User: What surface does this minibinder cover on succinyl-CoA transferase from Microlunatus endophyticus?

Target: MAELSKGGVHDPAHMPFAVPWTDLPPVERARGVMQHHWAQLAAWRVDNWKLPLTVFRSGEVVGVQSLTGRDFATVKQVSSGSWLGLEFQRQGIGTEMRAAVLELAFVGLGAKSALTAALVDNPASIGVSTRLGYQPNGVVRSRVRSGWEYEQQFVLDVDGWSQRRSIETEISGLDECIDLFGALPPD

Starting binder: MKFFKPFYRFVKNDDDDDDDIKIIFIFIKTKKRGLKILAFENLNDDSDEIKEKFLEILEKFLKE

Co-folded model of the target and the binder:
Amino acid sequence: MAELSKGGVHDPAHMPFAVPWTDLPPVERARGVMQHHWAQLAAWRVDNWKLPLTVFRSGEVVGVQSLTGRDFATVKQVSSGSWLGLEFQRQGIGTEMRAAVLELAFVGLGAKSALTAALVDNPASIGVSTRLGYQPNGVVRSRVRSGWEYEQQFVLDVDGWSQRRSIETEISGLDECIDLFGALPPD
Amino acid sequence: MKFFKPFYRFVKNDDDDDDDIKIIFIFIKTKKRGLKILAFENLNDDSDEIKEKFLEILEKFLKE
Repeated sequence: MAELSKGGVHDPAHMPFAVPWTDLPPVERARGVMQHHWAQLAAWRVDNWKLPLTVFRSGEVVGVQSLTGRDFATVKQVSSGSWLGLEFQRQGIGTEMRAAVLELAFVGLGAKSALTAALVDNPASIGVSTRLGYQPNGVVRSRVRSGWEYEQQFVLDVDGWSQRRSIETEISGLDECIDLFGALPPD
Repeated sequence: MKFFKPFYRFVKNDDDDDDDIKIIFIFIKTKKRGLKILAFENLNDDSDEIKEKFLEILEKFLKE
């Protein structure tokens, strides 16, 4: 209820959505998600940023994502997380929403590398990363509530992404704010 | 996208200083499942007027 699903695309380090909104009409739920994002203390800097994104289908919030850059102007690497509501899982939405944010990262921002992670006991999330061409990049122990879990690390470089790229997207508004990311568009 | 240019023009007109408007408003649309993915951050001082204008646009956007 309060937490978007652990059975879908899930990144425990990026849990920006904790308030149950399911009792409201879809427009009011979307308003609530956006107001929640704005109420959080944001410490945006061009060399250290975290971008929350809200995913809609047919006017309804289905999930959230995040895209993070640290020293992006130099390192050109992003990290991402995704959450998808339980009722929207197993429909290809998780893969498509991650693919869309990868278009933002690689095409829009000029990233050279994208990282993500998933708990080893979350095969749906691992499956999304595998289908998109991410490669395993180690397993670490991660804090989960009062304990720990194994977390599979993943990396996708721009060449691997380019070979697996199959989604059509339209991205708008980036030109007006691209300098806030420390990004230069690729030639 | 019909909403981006009018929104950015609204924000710039509200701030008579031409400088230092730090708004992130990014929209991604996917063709296959028709997902709409939005990012909106106002990195300036809080402005209830900008938030309300964005919410008006969001409501129209979601009805499309």

Reply: It covers a largely hydrophobic patch between two exposed strand edges. The binder's first strand pairs with target E168 to S172, its second pairs with target T54 to F56, and its second helix rests against target V27, R31, M34 and W38. All structures and binding effects here are computed, not measured.

User: What happens with L to F at position 38 and F to V at position 40?

Reply: Predicted binding is unchanged, so neither mutation is kept. On the second strand, F38 leans against target M34 instead of F56, while V40 gives up packing against target W38. Both positions retain their backbone hydrogen bonds, which may explain the tolerance.

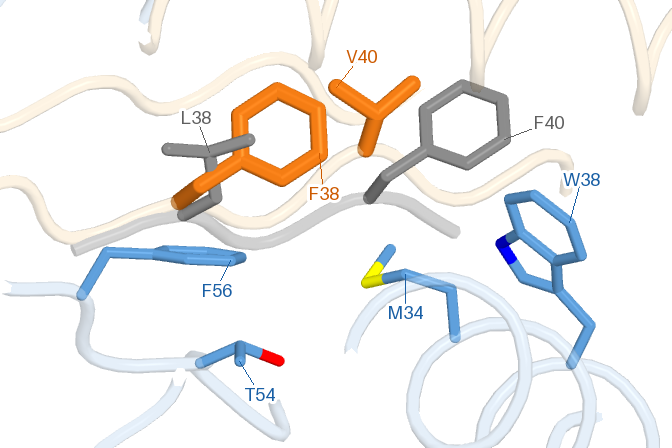
L to F at position 38 and F to V at position 40, old side chains gray and new orange, with target M34, W38, T54 and F56 in blue. Only one of the repeated predictions is pictured each time, with dashes for its possible hydrogen bonds; the text counts only contacts that most of the models share.

User: And I to V at position 23?

Reply: The mutant is expected to bind about as well. This first-strand residue only grazes target C177 and L180 in either form, so the missing methyl group probably contributes little.

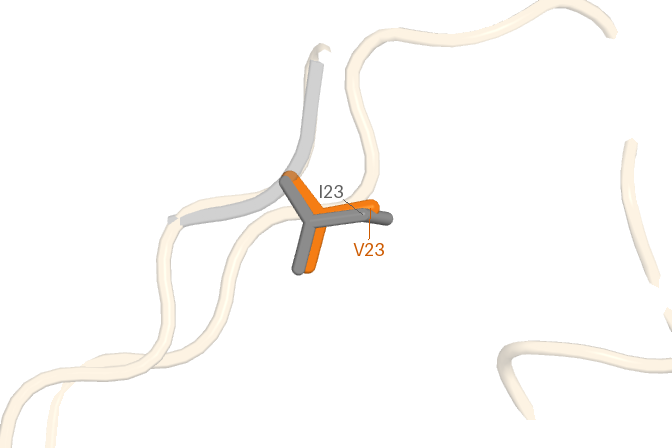
I to V at position 23, with no target residue near enough to draw.

User: What about L to I at position 55 with E to Q at position 59?

Reply: Predicted binding stays level. In the second helix, I55 still touches target R31 but leaves W38. Neutral Q59 stays against target V27 and loses the salt bridge to target R31, suggesting that this charge pair is dispensable.

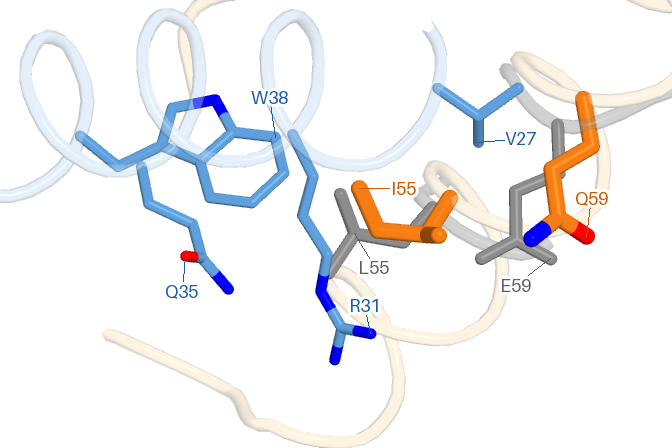
L to I at position 55 and E to Q at position 59, with target V27, R31, Q35 and W38.

User: How does I to T at position 37 fare?

Reply: It leaves predicted binding unchanged. The second-strand isoleucine touches target L53, V55 and M97, whereas the smaller, more polar threonine keeps only L53. Binder L35 picks up target V55, perhaps compensating.

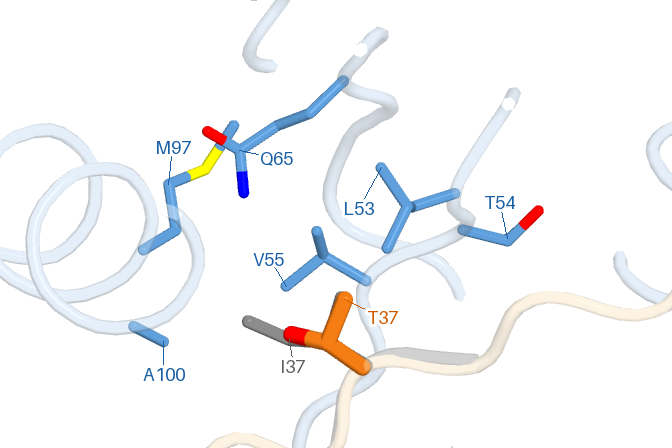
I to T at position 37, with target L53, V55 and M97.

User: And I to A at position 28 with E to D at position 59?

Reply: No real change in binding is predicted. On the first strand, alanine gives up isoleucine's packing against target L104, T169 and I171. The shorter D59 hardly reaches target V27 or R31. Binder K32 and L35 gain contacts with target I167 and V55, respectively, though whether these offset the losses is unclear.

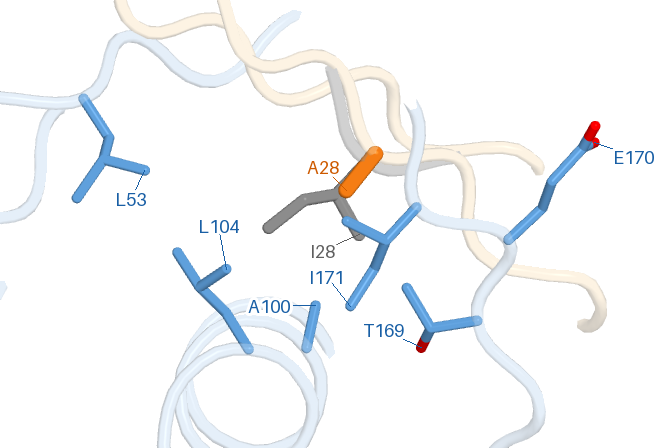
I to A at position 28, with target L104, T169 and I171.

User: What does L to N at position 38 do?

Reply: Predicted binding is unchanged, and the starting binder remains the best design so far. Asparagine loses leucine's contact with target F56 but preserves the backbone bond to target T54. Binder L58 now meets F56, possibly covering for it.

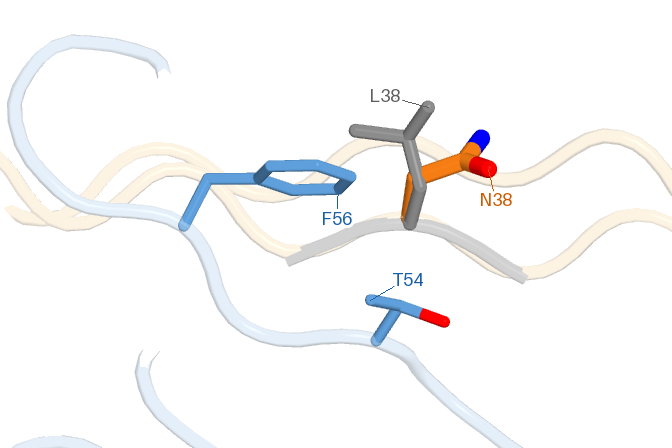
L to N at position 38, with target T54 and F56.

User: What about L to S at position 38 with E to R at position 41?

Reply: Predicted binding is improved, making this the best design so far, and both mutations carry forward. S38 keeps the backbone bond to target T54, while binder L58 again takes over target F56. Where E41 touches just target P52, the longer R41 also lies against target W44 and hydrogen-bonds to the backbone of target K50. Arginine suits both aromatic rings and backbone carbonyls, so it is a plausible source of the gain, but neither mutation is tested alone.

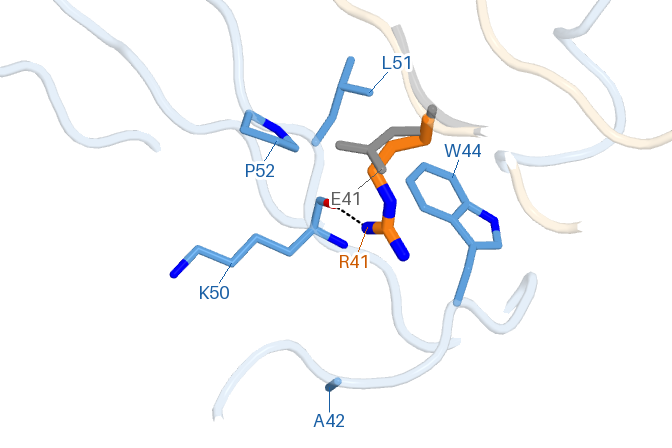
E to R at position 41, with target W44, K50 and P52.

User: And K to R at position 31?

Reply: Expected binding matches the best design so far. Both residues, in the loop between the strands, pack against target E168 and bond to its backbone. Arginine also makes a salt bridge there, while binder R41 loses its bond to target K50.

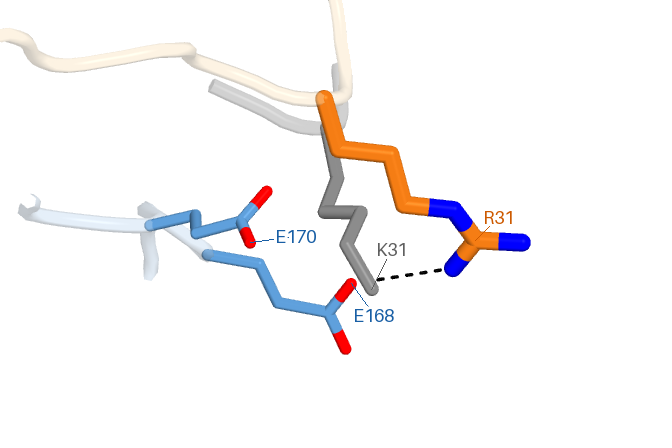
K to R at position 31, with target E168 and E170.

User: What comes of D to K at position 20?

Reply: Predicted binding is unaffected. The loop aspartate has no lasting target contact and lysine merely brushes target D179, probably too loosely for the opposite charges to help.

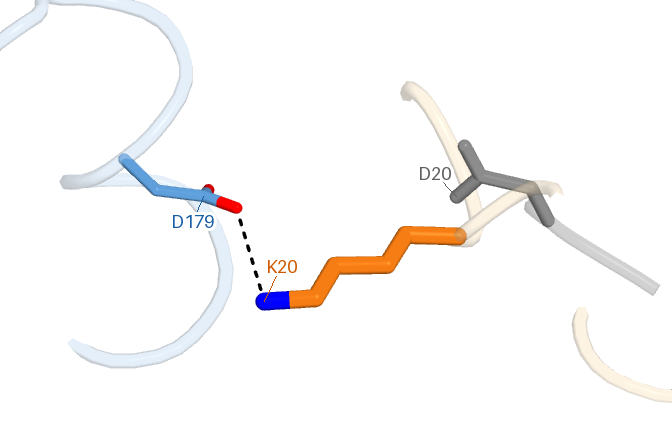
D to K at position 20, with target D179.

User: And M to T at position 1?

Reply: This mutant is expected to be neither stronger nor weaker. At the binder's N terminus, threonine rests on target S172 as methionine does, so a long side chain seems unnecessary.

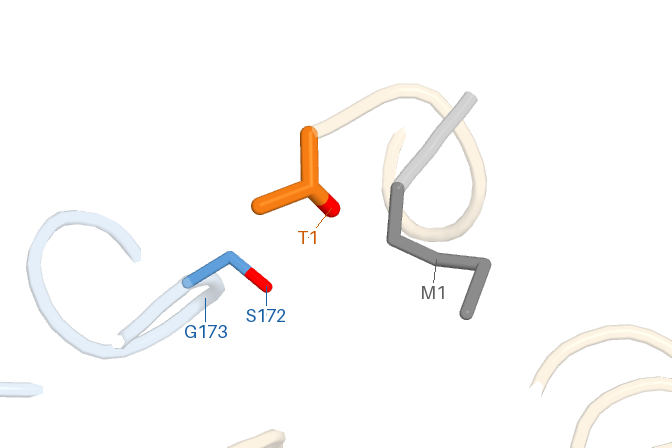
M to T at position 1, with the old binder overlaid on the new pose beside target S172 and G173.

User: How about K to Y at position 31?

Reply: Predicted binding holds steady. Tyrosine keeps the backbone bond to target E168, extends across target T169 and E170, and hydrogen-bonds to E170. Losses elsewhere, including binder I24's contacts with target C177 and F181, may cancel any benefit.

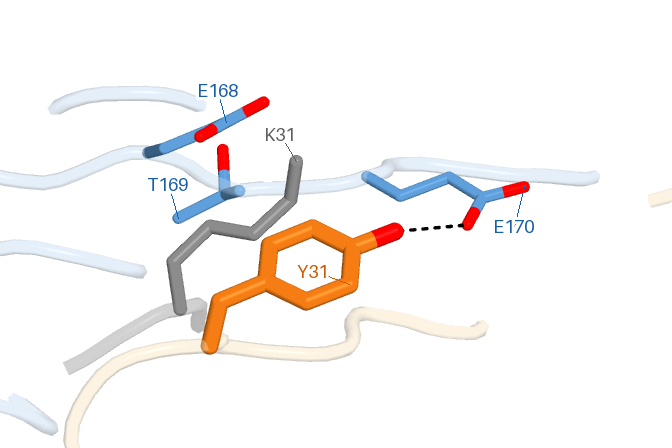
K to Y at position 31, with target E168, T169 and E170.

User: What about F to Y at position 4 with K to E at position 5?

Reply: The pair leaves predicted binding unchanged. In the first helix, Y4 adds target S172 and E176 to the existing contact with G173, while E5 loses lysine's glancing touch on E176. Extra contact at this rim appears to count for little.

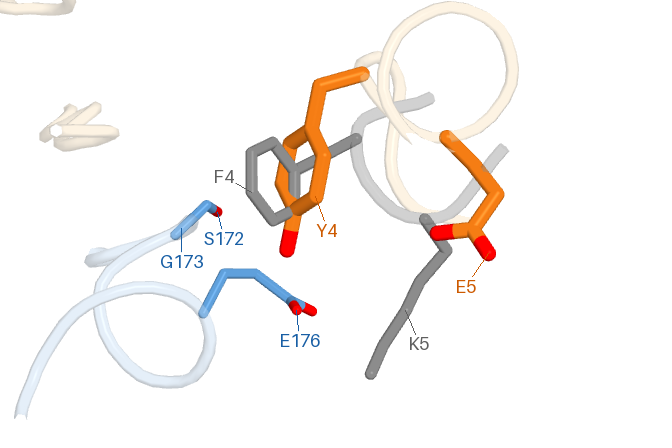
F to Y at position 4 and K to E at position 5, with target S172, G173 and E176.

User: And I to L at position 24 with K to D at position 31?

Reply: This mutant is expected to be a far weaker binder and is dropped. It cannot be placed reliably on the target, so its contacts are unknown. In the best design so far, first-strand I24 sits among target W44, L51, C177, L180 and F181, and binder K31 lies against target E168. Leucine's different branching may fit that hydrophobic pocket poorly, and aspartate may be repelled by target E168 and E170. Either mutation, or both, could be responsible.

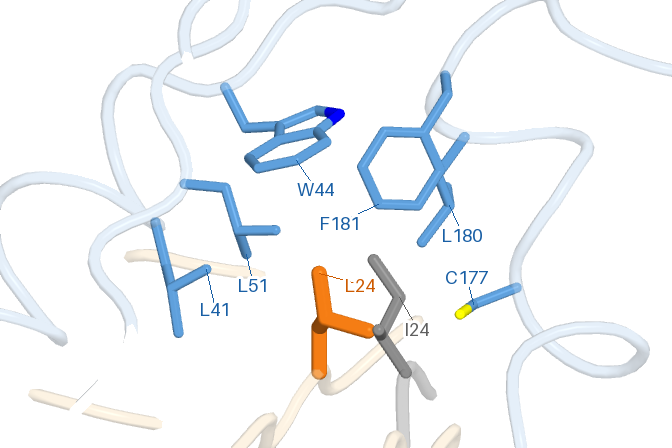
I to L at position 24, with target W44, L51, C177, L180 and F181.

User: What happens with M to N at position 1 and F to V at position 27?

Reply: Predicted binding is reduced, so neither is kept. Binder N1 scarcely reaches target S172, where methionine packs. The first-strand valine preserves the backbone bond to S172, but nearby binder K29 loses its salt bridge to target E170. Those losses may explain the decline, though the two mutations cannot be separated.

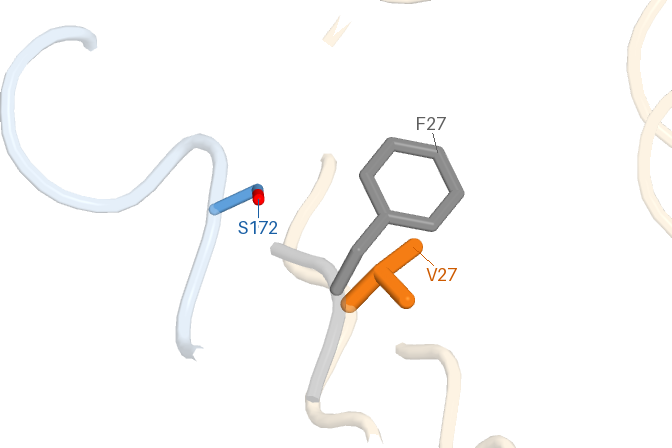
F to V at position 27, with target S172.

User: And Y to M at position 8?

Reply: Binding is predicted to stay the same. The first-helix tyrosine lies against target E176 and methionine barely reaches it, suggesting that this contact matters little.

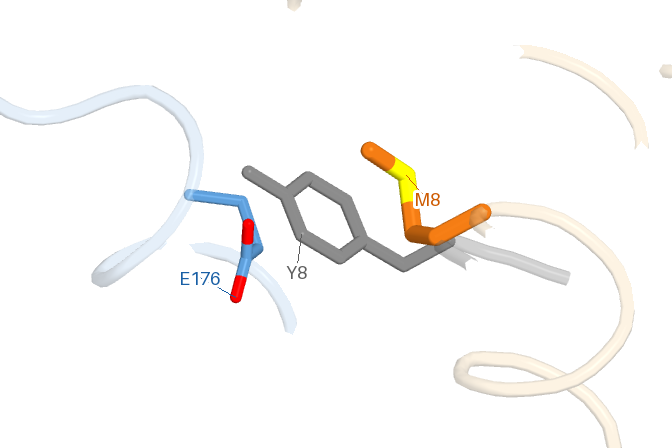
Y to M at position 8, with target E176.

User: How does I to M at position 28 fare?

Reply: Predicted binding is unchanged. Flexible methionine retains target L104, T169 and I171 and also reaches target L53. Since the mutant with alanine here also holds level, filling this space does not appear decisive.

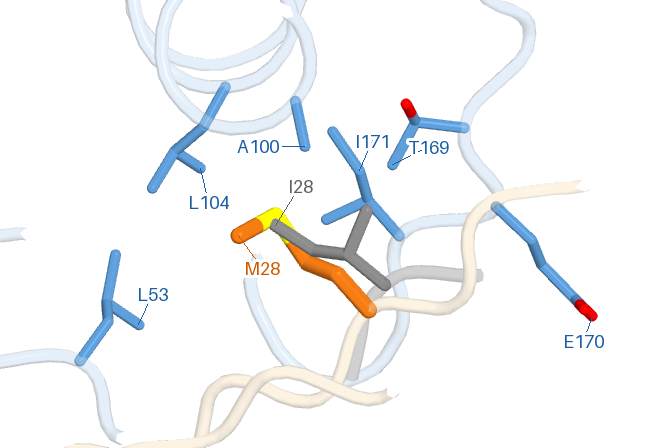
I to M at position 28, with target L53, L104, T169 and I171.

User: What about F to L at position 27?

Reply: The mutant is expected to be a stronger binder and becomes the best design so far. Leucine makes the same backbone bond to target S172 as phenylalanine, and nothing else shifts, so the contacts do not explain the gain.

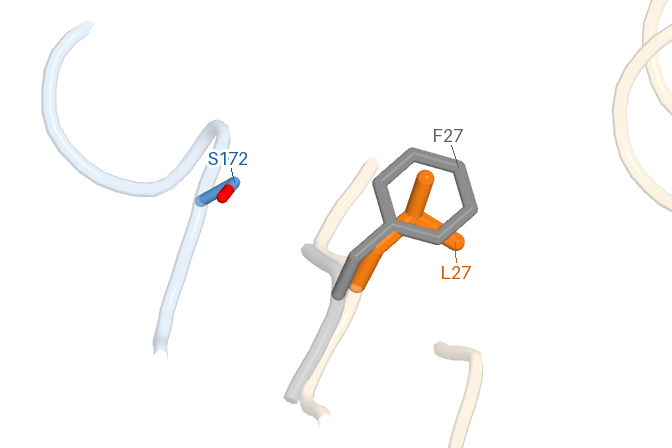
F to L at position 27, with target S172.

User: And A to G at position 39?

Reply: Predicted binding is unchanged, so alanine stays. Removing its methyl group loosens the second strand's packing against target L51 and L53, while binder L55 gains target M34. That small side chain seems expendable.

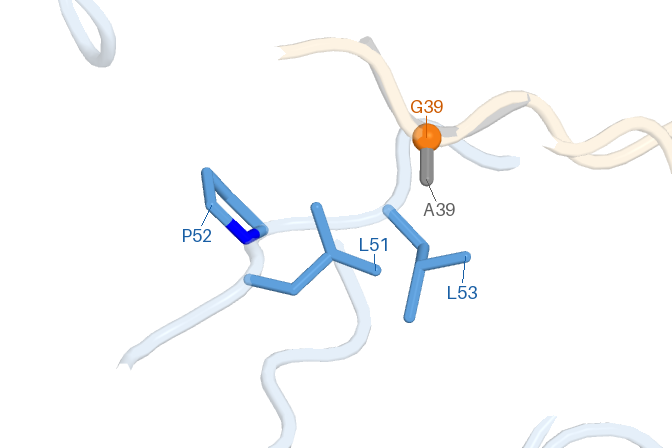
A to G at position 39, with target L51, P52 and L53.

User: Which design is best overall?

Reply: It combines F to L at position 27, L to S at position 38 and E to R at position 41. Its predicted binding is greatly improved over the start, and its interface is modelled with confidence.

Final binder: MKFFKPFYRFVKNDDDDDDDIKIIFILIKTKKRGLKISAFRNLNDDSDEIKEKFLEILEKFLKE

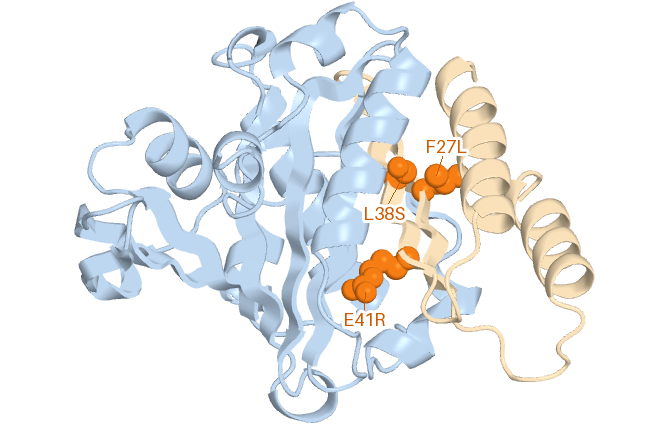
The final complex, target pale blue and binder pale orange, with the side chains that differ from the start as orange spheres.

User: What does this target want from a binder?

Reply: The predictions favor backbone pairing along both target strand edges, through binder positions 27, 29 and 31 on one side and 36 and 38 on the other. Between them, hydrophobic binder residues I24, I26, I28, L35 and I37 cover the nonpolar patch, although 28 and 37 tolerate smaller side chains. Binder F40, F54 and L58 cover target M34, W38 and F56, while binder T30 and R33 make polar bonds to target E96. Several of these are never mutated, so their importance is inferred from contacts alone.

Leucine is favored at position 27, as is serine at 38 together with arginine at 41. In the final model that arginine rests on target L41 without its bond to target K50, so no single contact accounts for the benefit. Position 31 accepts lysine, arginine or tyrosine beside the target's glutamates. The predictions argue against combining leucine at 24 with aspartate at 31, or asparagine at 1 with valine at 27, and offer little reward for simply adding contacts at the rim.